# Mutating an antibody Fv against a GyrI-like domain

The target is a GyrI-like small molecule binding domain-containing protein from Actinomycetes, and the sequence used may be a single domain of it. The antibody's site spans a helical face, a neighboring strand and nearby loops. All structures and binding outcomes described here were computed, not measured.

Target sequence: MRVRDLPALEQAATIVHRGSMDGVLPTAQTLARWIDTHGYRAVGYPREINLECPDDRDDWVTELQAPVIRAT

Starting Fv: VH: EVQLVESGGGLVQPGGSLRLSCAASGFTISDYAIHWVRQAPGKGLEWVASIRLSKRSTSYADSVKGRFTISADTSKNTAYLQMNSLRAEDTAVYYCARGRDSDSSGTILYAFAYWGQGTLVTVSS VL: DIQMTQSPSSLSASVGDRVTITCRASQSDRFGDLAWYQQKPGKAPKLLIYSASSLQSGVPSRFSGSRSGTDFTLTISSLQPEDFATYYCQQEGWGGFSTFGQGTKVELK

A model of the two together, with the target as the first chain:
Amino acid sequence: MRVRDLPALEQAATIVHRGSMDGVLPTAQTLARWIDTHGYRAVGYPREINLECPDDRDDWVTELQAPVIRAT
Amino acid sequence: EVQLVESGGGLVQPGGSLRLSCAASGFTISDYAIHWVRQAPGKGLEWVASIRLSKRSTSYADSVKGRFTISADTSKNTAYLQMNSLRAEDTAVYYCARGRDSDSSGTILYAFAYWGQGTLVTVSS
Amino acid sequence: DIQMTQSPSSLSASVGDRVTITCRASQSDRFGDLAWYQQKPGKAPKLLIYSASSLQSGVPSRFSGSRSGTDFTLTISSLQPEDFATYYCQQEGWGGFSTFGQGTKVELK
């Protein structure tokens, strides 16, 4: 048996993208600008979370998650 | 041992079609992103397409969108690139590659850790 | 699309030299991260660095990567004869999109 320290919880800046992922670039740019203008810096591994994936890809809903820390 | 083996390359006329295969072993393709990357003779690398089966997602470079289709057959552990309306500028060695990490966590860090040997496609009159 | 511009396009160096290659993204978007690859003539590329600065397993520790804003750097601290190759940066974006830099050829003097 071992005792281990758990990692600290991450903070993430998030945005919901509605529509096909082919059109994700403007959504991603909005997220990046928000991070930069609010005193954060993106770190670590971004994630895409599928919130809704119906047959028509134009109806998809995807959350983009960018882990952040305060910029110094 | 992770292996990727491309096949299906050859000589084809402009406007023709060709289907490339990427046979995978040592892992299950539904757990990882699979990519096609091409390299024209004497030129650099160009990403072509990716499939993420766990996310029901496909993505394409603008240069091939509407002409190429990436797909997979999980029962054969094989990915495919269907190439239609081929042009001279599609002449290249085509590699398939696998992402470094499983995509089941939602992470988009897929750095291409494993590559096949490549298959040559020549589009010429 | 995000464009990746590598600099220089080629360089010549001696064994033991410190070599630096730079890759600049056209925009400061937060996507997946940047990877570096080595390719020798007639071979498939080999992953060196992922996530801008993490060393891939089996890659010698003389290779390192760093990031400052949209500028990414690959450094070879002491060039070896086997490091003659072409090097590519690659950024992965949201939605599974990807872009390679145009490449940097490293030649031994």
């Amino acid at each position: 048996m071992r005792v281990r320290d758990l990692p600290a919880l991450e903070q993430a800046a998030t945005i919901v993208h509605r529509g096909s992922m082919d059109g994700v670039l403007p959504t991603a740019q909005t997220l990046a600008r928000w991070i930069d203008t609010h005193g954060y810096r993106a770190v670590g591994y971004p994630r895409e979370i599928n919130l809704e994936c119906p047959d028509d890809r134009d109806d998809w809903v995807t959350e983009l998650q960018a882990p952040v820390i305060r910029a110094t | 041992e992770v292996q990727l083996v491309e096949s299906g390359g050859g000589l084809v006329q402009p406007g023709g079609s060709l289907r490339l295969s990427c046979a995978a072993s040592g892992f299950t393709i539904s757990d990882y992103a699979i990519h096609w990357v091409r390299q024209a003779p004497g030129k650099g690398l160009e990403w072509v397409a990716s499939i993420r089966l766990s996310k029901r997602s496909t993505s394409y470079a603008d240069s091939v969108k509407g002409r190429f289709t990436i797909s997979a057959d999980t029962s054969k552990n094989t990915a495919y690139l269907q190439m239609n309306s081929l042009r001279a500028e599609d002449t290249a060695v085509y590699y398939c590659a696998r992402g470094r990490d499983s995509d089941s966590s939602g992470t988009i860090l897929y750095a291409f850790a494993y590559w096949g040997q490549g298959t040559l496609v020549t589009v010429s009159s | 699309d995000i464009q990746m511009t590598q600099s220089p396009s080629s360089l010549s160096a001696s064994v033991g030299d410190r070599v630096t290659i730079t890759c600049r993204a056209s925009q400061s978007d937060r996507f997946g991260d940047l990877a570096w690859y080595q390719q020798k003539p007639g071979k498939a590329p080999k992953l060196l660095i992922y996530s801008a600065s993490s060393l891939q397993s089996g890659v010698p520790s003389r290779f390192s990567g760093s990031r400052s804003g949209t500028d990414f750097t690959l450094t070879i601290s002491s060039l070896q004869p086997e490091d003659f190759a072409t090097y590519y940066c690659q950024q992965e974006g949201w939605g599974g999109f990807s872009t390679f830099g145009q490449g940097t050829k490293v030649e031994l003097k």

Numbering is sequential along each chain, not an antibody scheme. Binder residues are labeled VH or VL, and unlabeled residues belong to the target.

In the starting model, CDR-H2, CDR-H3 and CDR-L3 met at the strand residue Glu48. CDR-H3 also lay against Tyr45 and Pro46, while CDR-L3 reached the helical residues Val24 and Ala28. Each variant was compared with the parent sequence, meaning the best design up to that point.

## Glu48 and the flanks of the site

The first variant combined VH Arg52Gln with VL Gly95Ser. The arginine had formed a salt bridge with Glu48, and the glycine had hydrogen-bonded to the same residue through its backbone. Incorporating the pair was predicted to reduce affinity sharply. No reliable complex emerged. Glutamine lacks the charge for a salt bridge, which may have mattered, though the two effects could not be separated.

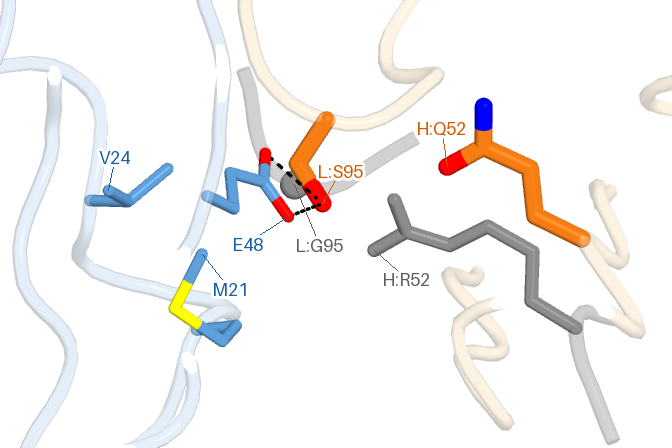
VL Gly95Ser and VH Arg52Gln near Met21, Val24 and Glu48, with old side chains gray, new ones orange and target residues blue. Here and below, any dashes link polar atoms that lie close in one sampled model; some don't hold up in repeat predictions, and the text doesn't count them.

VL Gly95Ser was next paired with VL Gly32Glu, at a position with no consistent target contact. This binder underperformed the parent sequence in predicted binding. VL Ser95 only grazed Val24 and Glu48, and the backbone hydrogen bond was gone. VL Trp94 gained a hydrogen bond to Glu48 and VL Phe31 met Leu31, apparently without compensating. Even a small side chain may disturb the turn at VL 95.

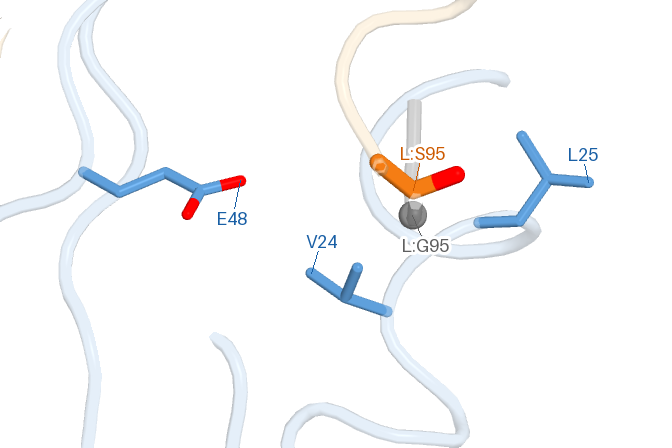
VL Gly95Ser beside Val24, Leu25 and Glu48, with the old binder overlaid on the new pose.

VH Arg52His, VH Lys55His and VH Leu109Ala altered, respectively, the Glu48 salt bridge partner, a hydrogen bond donor to the Glu48 backbone and a residue resting on Tyr45. The computed result was a large setback, with no dependable pose. Histidine is shorter than either basic residue and mostly neutral, so it probably served the acidic site poorly, while alanine offered less surface for packing.

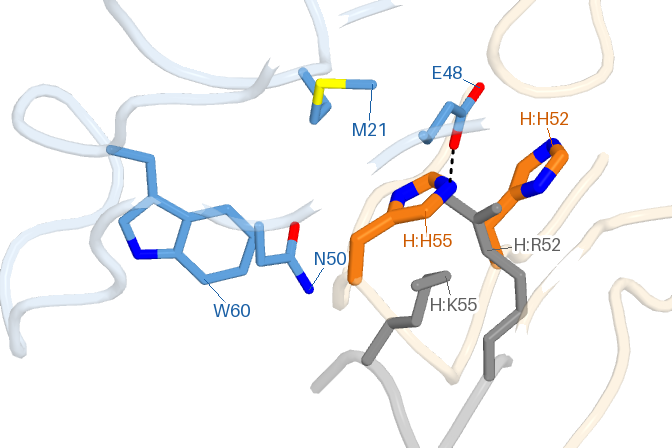
VH Lys55His and VH Arg52His near Met21, Glu48, Asn50 and Trp60.

Another variant carried VH Arg52Lys and VL Gly95Tyr, both at Glu48 contacts, plus VL Arg30Lys, where arginine had leaned on Ala42. In silico, these mutations lowered affinity greatly. The complex could not be modelled with confidence. Both lysines preserved charge, so suspicion fell on the bulky tyrosine or on the loss of arginine's reach and hydrogen-bonding geometry.

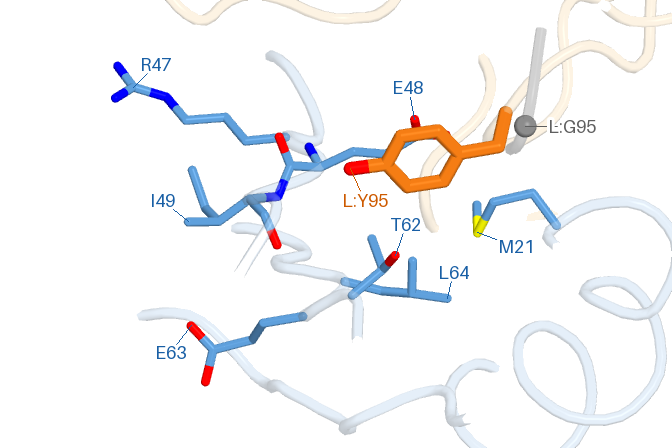
VL Gly95Tyr near Met21, Arg47, Glu48 and Leu64, with the variant overlaid on the earlier pose.

VH Arg56Gly came with VL Arg30Ile, at the Ala42 contact. VH Arg56 had hydrogen-bonded to the Cys53 backbone, bonded to Arg57 through its own backbone and packed against Trp60, despite lying near the like charge of Arg57. Affinity was estimated to be lower than that of the parent sequence. The glycine merely brushed Asp22, Arg57 and Trp60, while VL Ile30 met Gln29 and VH Ser57 met Asp22. Any relief from repulsion seemed too small to repay the lost contacts.

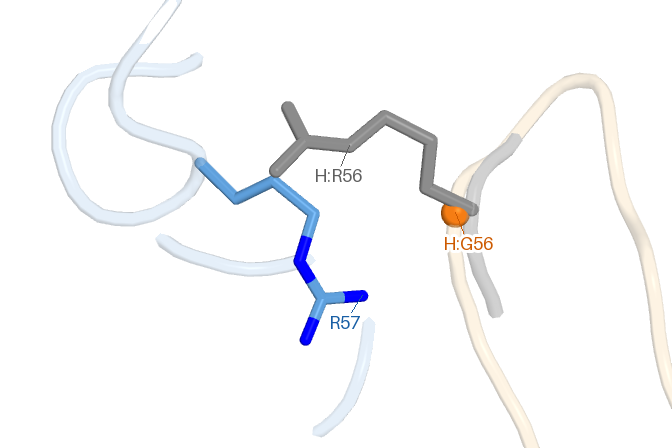
VH Arg56Gly beside Arg57, with the old binder overlaid on the new pose.

## CDR-H3 and the light-chain loops

VH Ser102Leu and VH Ala111Pro changed CDR-H3 residues that had no steady hold on the target. Predicted binding was on par with the parent sequence, which was retained. Neither new residue engaged the target, but their neighbors shifted. VH Gly106 and VH Ile108 lost their backbone bonds to Glu48 and Pro46, and VH Thr107 left Tyr45. New packing by VH Ile108 on Tyr45 and VL Ile2 on Leu25 may have offset those losses.

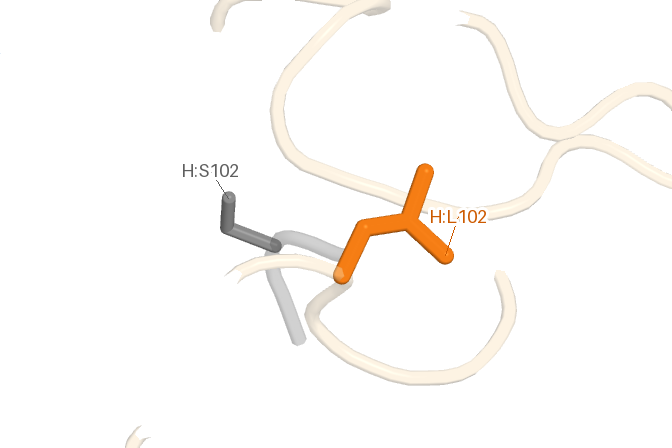
VH Ser102Leu, with no target residue near enough to draw.

VH Gly106Glu replaced a glycine that paired backbone to backbone with Glu48, and VL Gly96Asn replaced one that lightly touched it. Incorporating them was expected to reduce affinity. The binding mode became uncertain. An acid beside Glu48 could have been repelled, and either mutation could have restricted a loop that relied on glycine's flexibility.

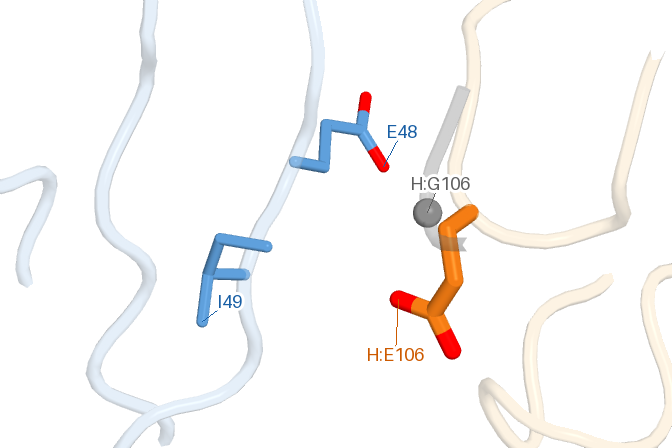
VH Gly106Glu beside Glu48 and Ile49.

VL Asp29Glu, VL Phe31Thr and VL Gly96Leu all involved glancing contacts: the aspartate with Gln29 and Ala32, the phenylalanine with Ala28 and Pro46, and the glycine with Glu48. In the prediction, this binder fell far short of the parent sequence. It had no credible pose, and such faint contacts did not explain why. These residues may have helped shape their loops.

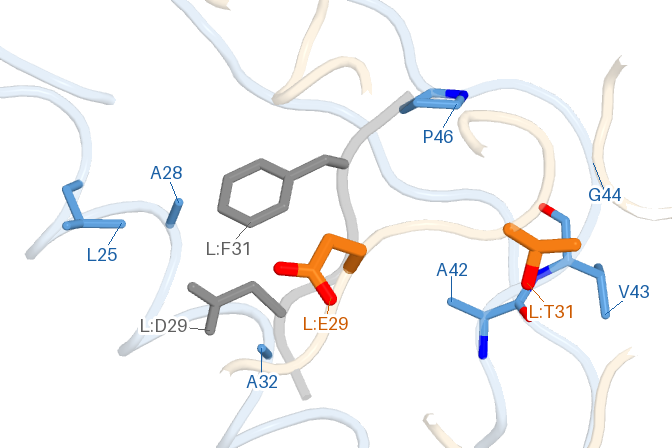
VL Phe31Thr and VL Asp29Glu near Ala28, Ala32, Ala42 and Pro46, with the variant overlaid on the earlier pose.

## The hydrophobic patch and the Arg57 loop

VL Trp94Asn changed a residue nestled among Val24, Ala28, Pro46, Arg47, Glu48, Leu64 and Gln65. With it came VH Arg56Val, at the contact with Cys53, Arg57 and Trp60, and VL Ser28Tyr, where serine had skimmed Ala32 and Asp36. The predicted outcome was a major setback, and no trustworthy complex formed. A small polar asparagine would probably leave the largely hydrophobic patch uncovered, although the other mutations could have contributed.

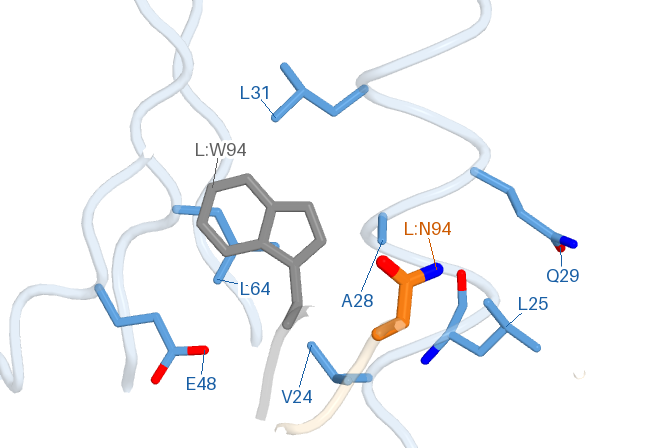
VL Trp94Asn near Val24, Ala28, Glu48 and Leu64, with the variant overlaid on the earlier pose.

VH Arg52Pro and VL Gly95Met again changed partners of Glu48, while VH Arg56Ile replaced the arginine lying against the Arg57 loop. In silico, affinity dropped steeply. The binder found no convincing position. None of the new side chains could form a hydrogen bond like arginine's, and proline may also have distorted CDR-H2.

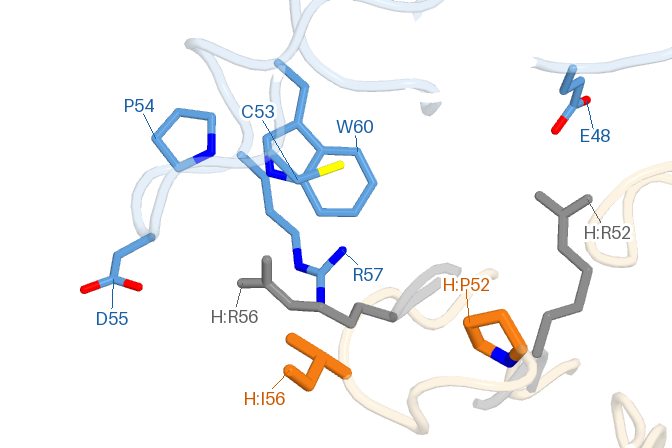
VH Arg56Ile and VH Arg52Pro near Glu48, Cys53, Arg57 and Trp60, with the variant overlaid on the earlier pose.

VH Arg56Tyr was combined with VL Arg30Tyr and VL Phe31Ile, whose original residues had rested on Ala42 and grazed Ala28 and Pro46, respectively. Estimated affinity was close to that of the parent sequence, so the mutations were not kept. VH Tyr56 packed against Arg57 and Trp60 without the former hydrogen bonds, and VL Tyr30 made no lasting contact. VL Ile31 settled among Leu31, Ala32, Ala42 and Ala66. VL Arg67 bonded to the Ala42 backbone but approached the like-charged Arg41. Gains and losses appeared to cancel.

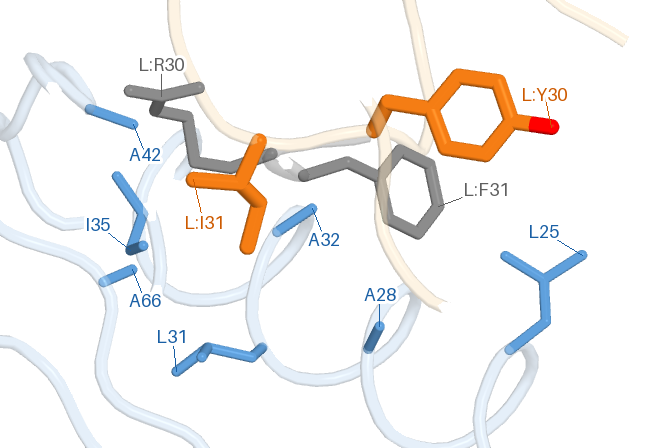
VL Phe31Ile and VL Arg30Tyr near Leu31, Ala32, Ile35, Ala42 and Ala66.

VL Trp94Tyr altered the ring in the hydrophobic patch, VL Phe97Pro removed one lying against Asp22, and VH Lys55Phe removed a donor to the Glu48 backbone. Binding was computed to be much weaker than that of the parent sequence. With no secure pose, the cause remained open. A buried tyrosine hydroxyl, a proline-constrained CDR-L3 and the lost lysine were all plausible.

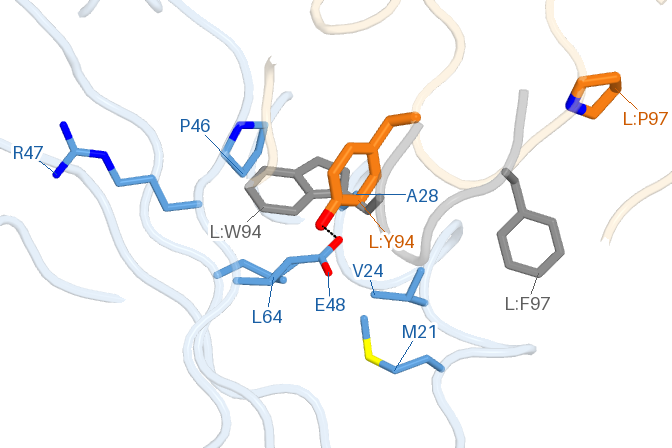
VL Trp94Tyr and VL Phe97Pro near Met21, Val24, Pro46, Glu48 and Leu64.

## Around the Glu48 strand and Tyr45

VH Leu109Asp and VL Gly95Asp placed acids where leucine had packed against Tyr45 and glycine had bonded to Glu48. Incorporating them was predicted to cut affinity severely. No well-defined complex resulted. One carboxylate would probably face Glu48, and the other would be a poor substitute for a hydrocarbon against an aromatic ring.

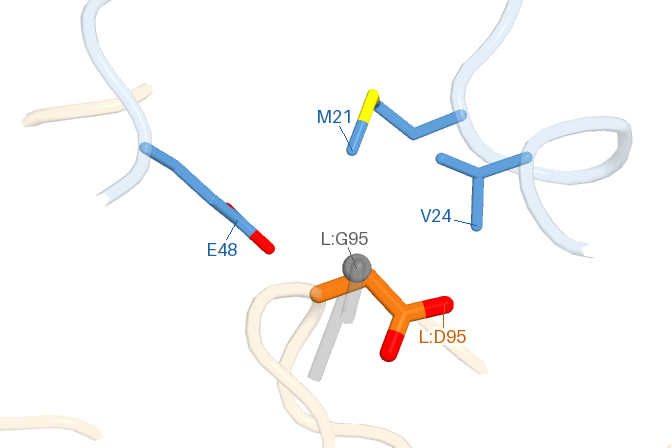
VL Gly95Asp near Met21, Val24 and Glu48, with the variant overlaid on the earlier pose.

VH Lys55Arg lengthened the donor to the Glu48 backbone, and VL Trp94Phe shrank the ring in the hydrophobic patch. This binder outperformed the parent sequence in predicted binding and became the new parent. VH Arg55 kept the backbone bond, packed against Glu48 and formed a salt bridge with it, while VH Arg52 lost its own. VL Phe94 retained Val24, Ala28, Pro46, Glu48 and Leu64, gave up Arg47 and Gln65, and reached Leu31, as did VL Phe31. The smaller, wholly nonpolar ring may have fitted better, but the credit belonged to the pair.

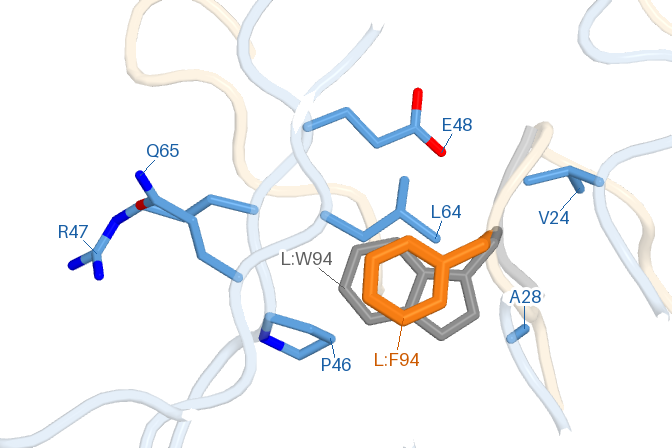
VL Trp94Phe among Val24, Ala28, Pro46, Glu48 and Leu64.

On this new parent, the reversion VL Phe94Trp was joined by VH Gly106Arg, at the backbone pairing with Glu48, and VL Asp29Ser, where aspartate now pressed against Gln29. The modelled result was a setback. The tryptophan resumed its former contacts, and VL Phe31 lost Leu31 and Ala32. VH Arg106 lay against Arg47 and Ile49 without the backbone bond, and VL Ser29 disengaged. This was consistent with a preference for VL Phe94 and VH Gly106, without isolating either.

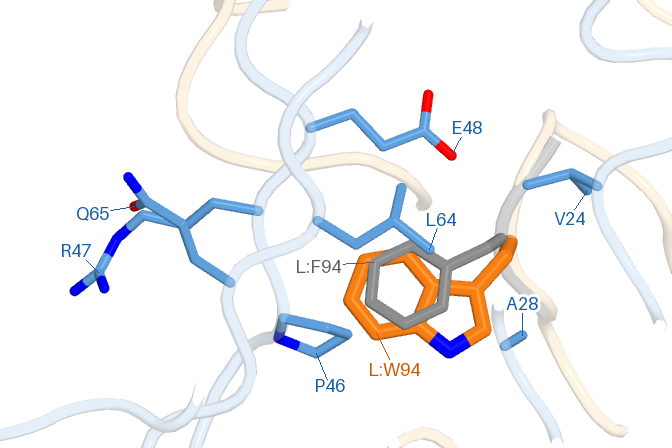
VL Phe94Trp among Val24, Ala28, Pro46, Arg47, Leu64 and Gln65.

VH Tyr110His and VL Gly32Ala changed residues with no regular target contact, and VL Ser51Lys changed one that by then only brushed Tyr45. In silico, the set raised affinity, and all three were carried into the parent sequence. VH His110 packed against Tyr45, while VL Lys51 lay along Gly44 and Tyr45 and hydrogen-bonded to the Gly44 backbone. VL Ala32 stayed clear of the target. VL Arg30 gained a salt bridge with Asp36, and the Glu48 salt bridge passed from VH Arg55 back to VH Arg52. Fuller enclosure of Tyr45 and the added charge pair probably helped.

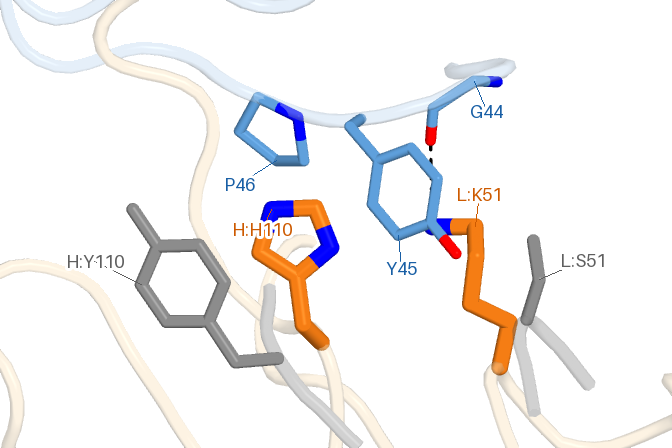
VL Ser51Lys and VH Tyr110His beside Gly44, Tyr45 and Pro46.

VH Arg56Trp and VL Gly95Gln replaced residues hydrogen-bonded to Cys53 and Arg57, and to Glu48, respectively. Affinity was estimated to be far below that of the parent sequence. The model gave no firm placement. Since another aromatic residue had been accommodated at VH 56, the side chain added at VL 95 was the likelier problem, though tryptophan's bulk could not be excluded.

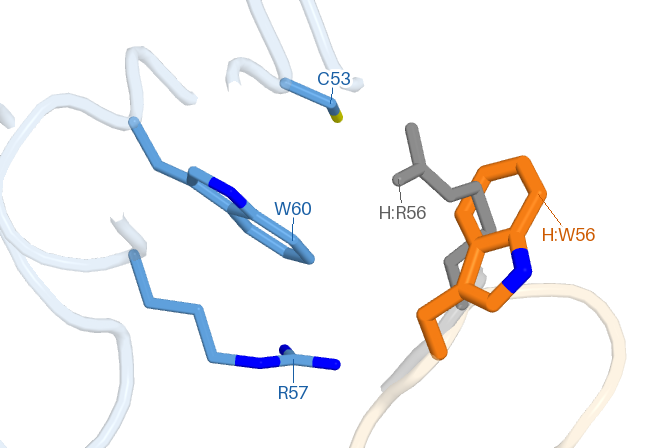
VH Arg56Trp beside Cys53, Arg57 and Trp60.

VL Lys51Arg changed the contact with Gly44 and Tyr45, and VL Phe94Arg changed the ring set among Val24, Ala28, Pro46, Glu48 and Leu64. Predicted binding was much weaker than that of the parent sequence. No reliable arrangement was found. Burying a charge in a largely nonpolar patch seemed a likelier cause than exchanging one basic residue for another.

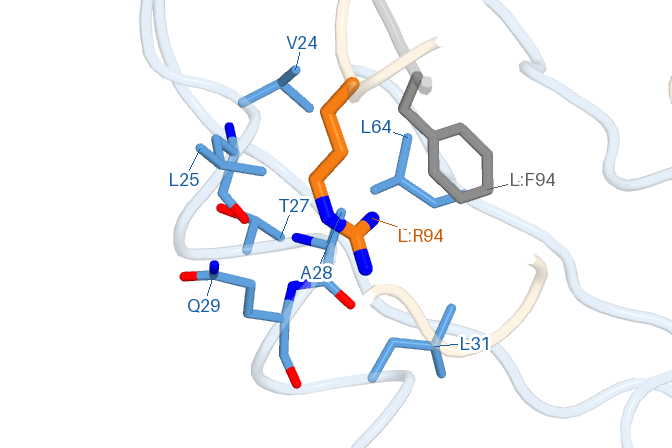
VL Phe94Arg near Val24, Ala28, Leu31 and Leu64, with the variant overlaid on the earlier pose.

## The resulting interface

The best design carried VH Lys55Arg, VH Tyr110His, VL Gly32Ala, VL Ser51Lys and VL Trp94Phe. It was predicted to bind far better than the starting Fv, with a confidently modelled interface.

Best design: VH: EVQLVESGGGLVQPGGSLRLSCAASGFTISDYAIHWVRQAPGKGLEWVASIRLSRRSTSYADSVKGRFTISADTSKNTAYLQMNSLRAEDTAVYYCARGRDSDSSGTILHAFAYWGQGTLVTVSS VL: DIQMTQSPSSLSASVGDRVTITCRASQSDRFADLAWYQQKPGKAPKLLIYKASSLQSGVPSRFSGSRSGTDFTLTISSLQPEDFATYYCQQEGFGGFSTFGQGTKVELK

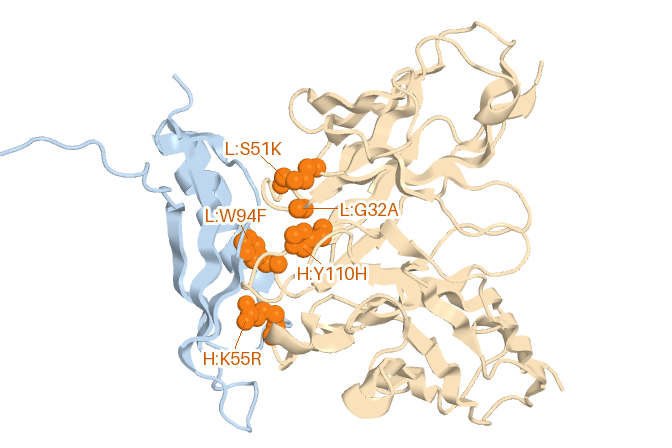
The whole complex, with the target pale blue, the binder pale orange and side chains that differ from the start as orange spheres.

Because mutations always came in groups, preferences at single positions remained inferences. Around Glu48, the predictions favored arginines at VH 52 and VH 55, supplying a salt bridge and a backbone bond, with glycines at VL 95 and VH 106 allowing close backbone approach. VH Ile108 extended that pairing to Pro46.

On the helical face, they favored nonpolar rings: VL Phe94 against Val24, Ala28, Pro46 and Leu64, and VL Phe31 against Leu31, Ala32, Ile35, Ala42 and Ala66. Tyr45 was best enclosed by VH Thr107, VH His110 and VL Lys51, with VH Leu109 on neighboring Pro46. At the edges, VL Arg30 paired with Asp36 and VH Arg56 bonded to the Arg57 loop, where tyrosine appeared tolerable.

The predictions argued against any of the tested replacements for VH Arg52, VL Gly95, VL Gly96 or VH Gly106, against acids near Glu48, and against polar or charged side chains at VL 94.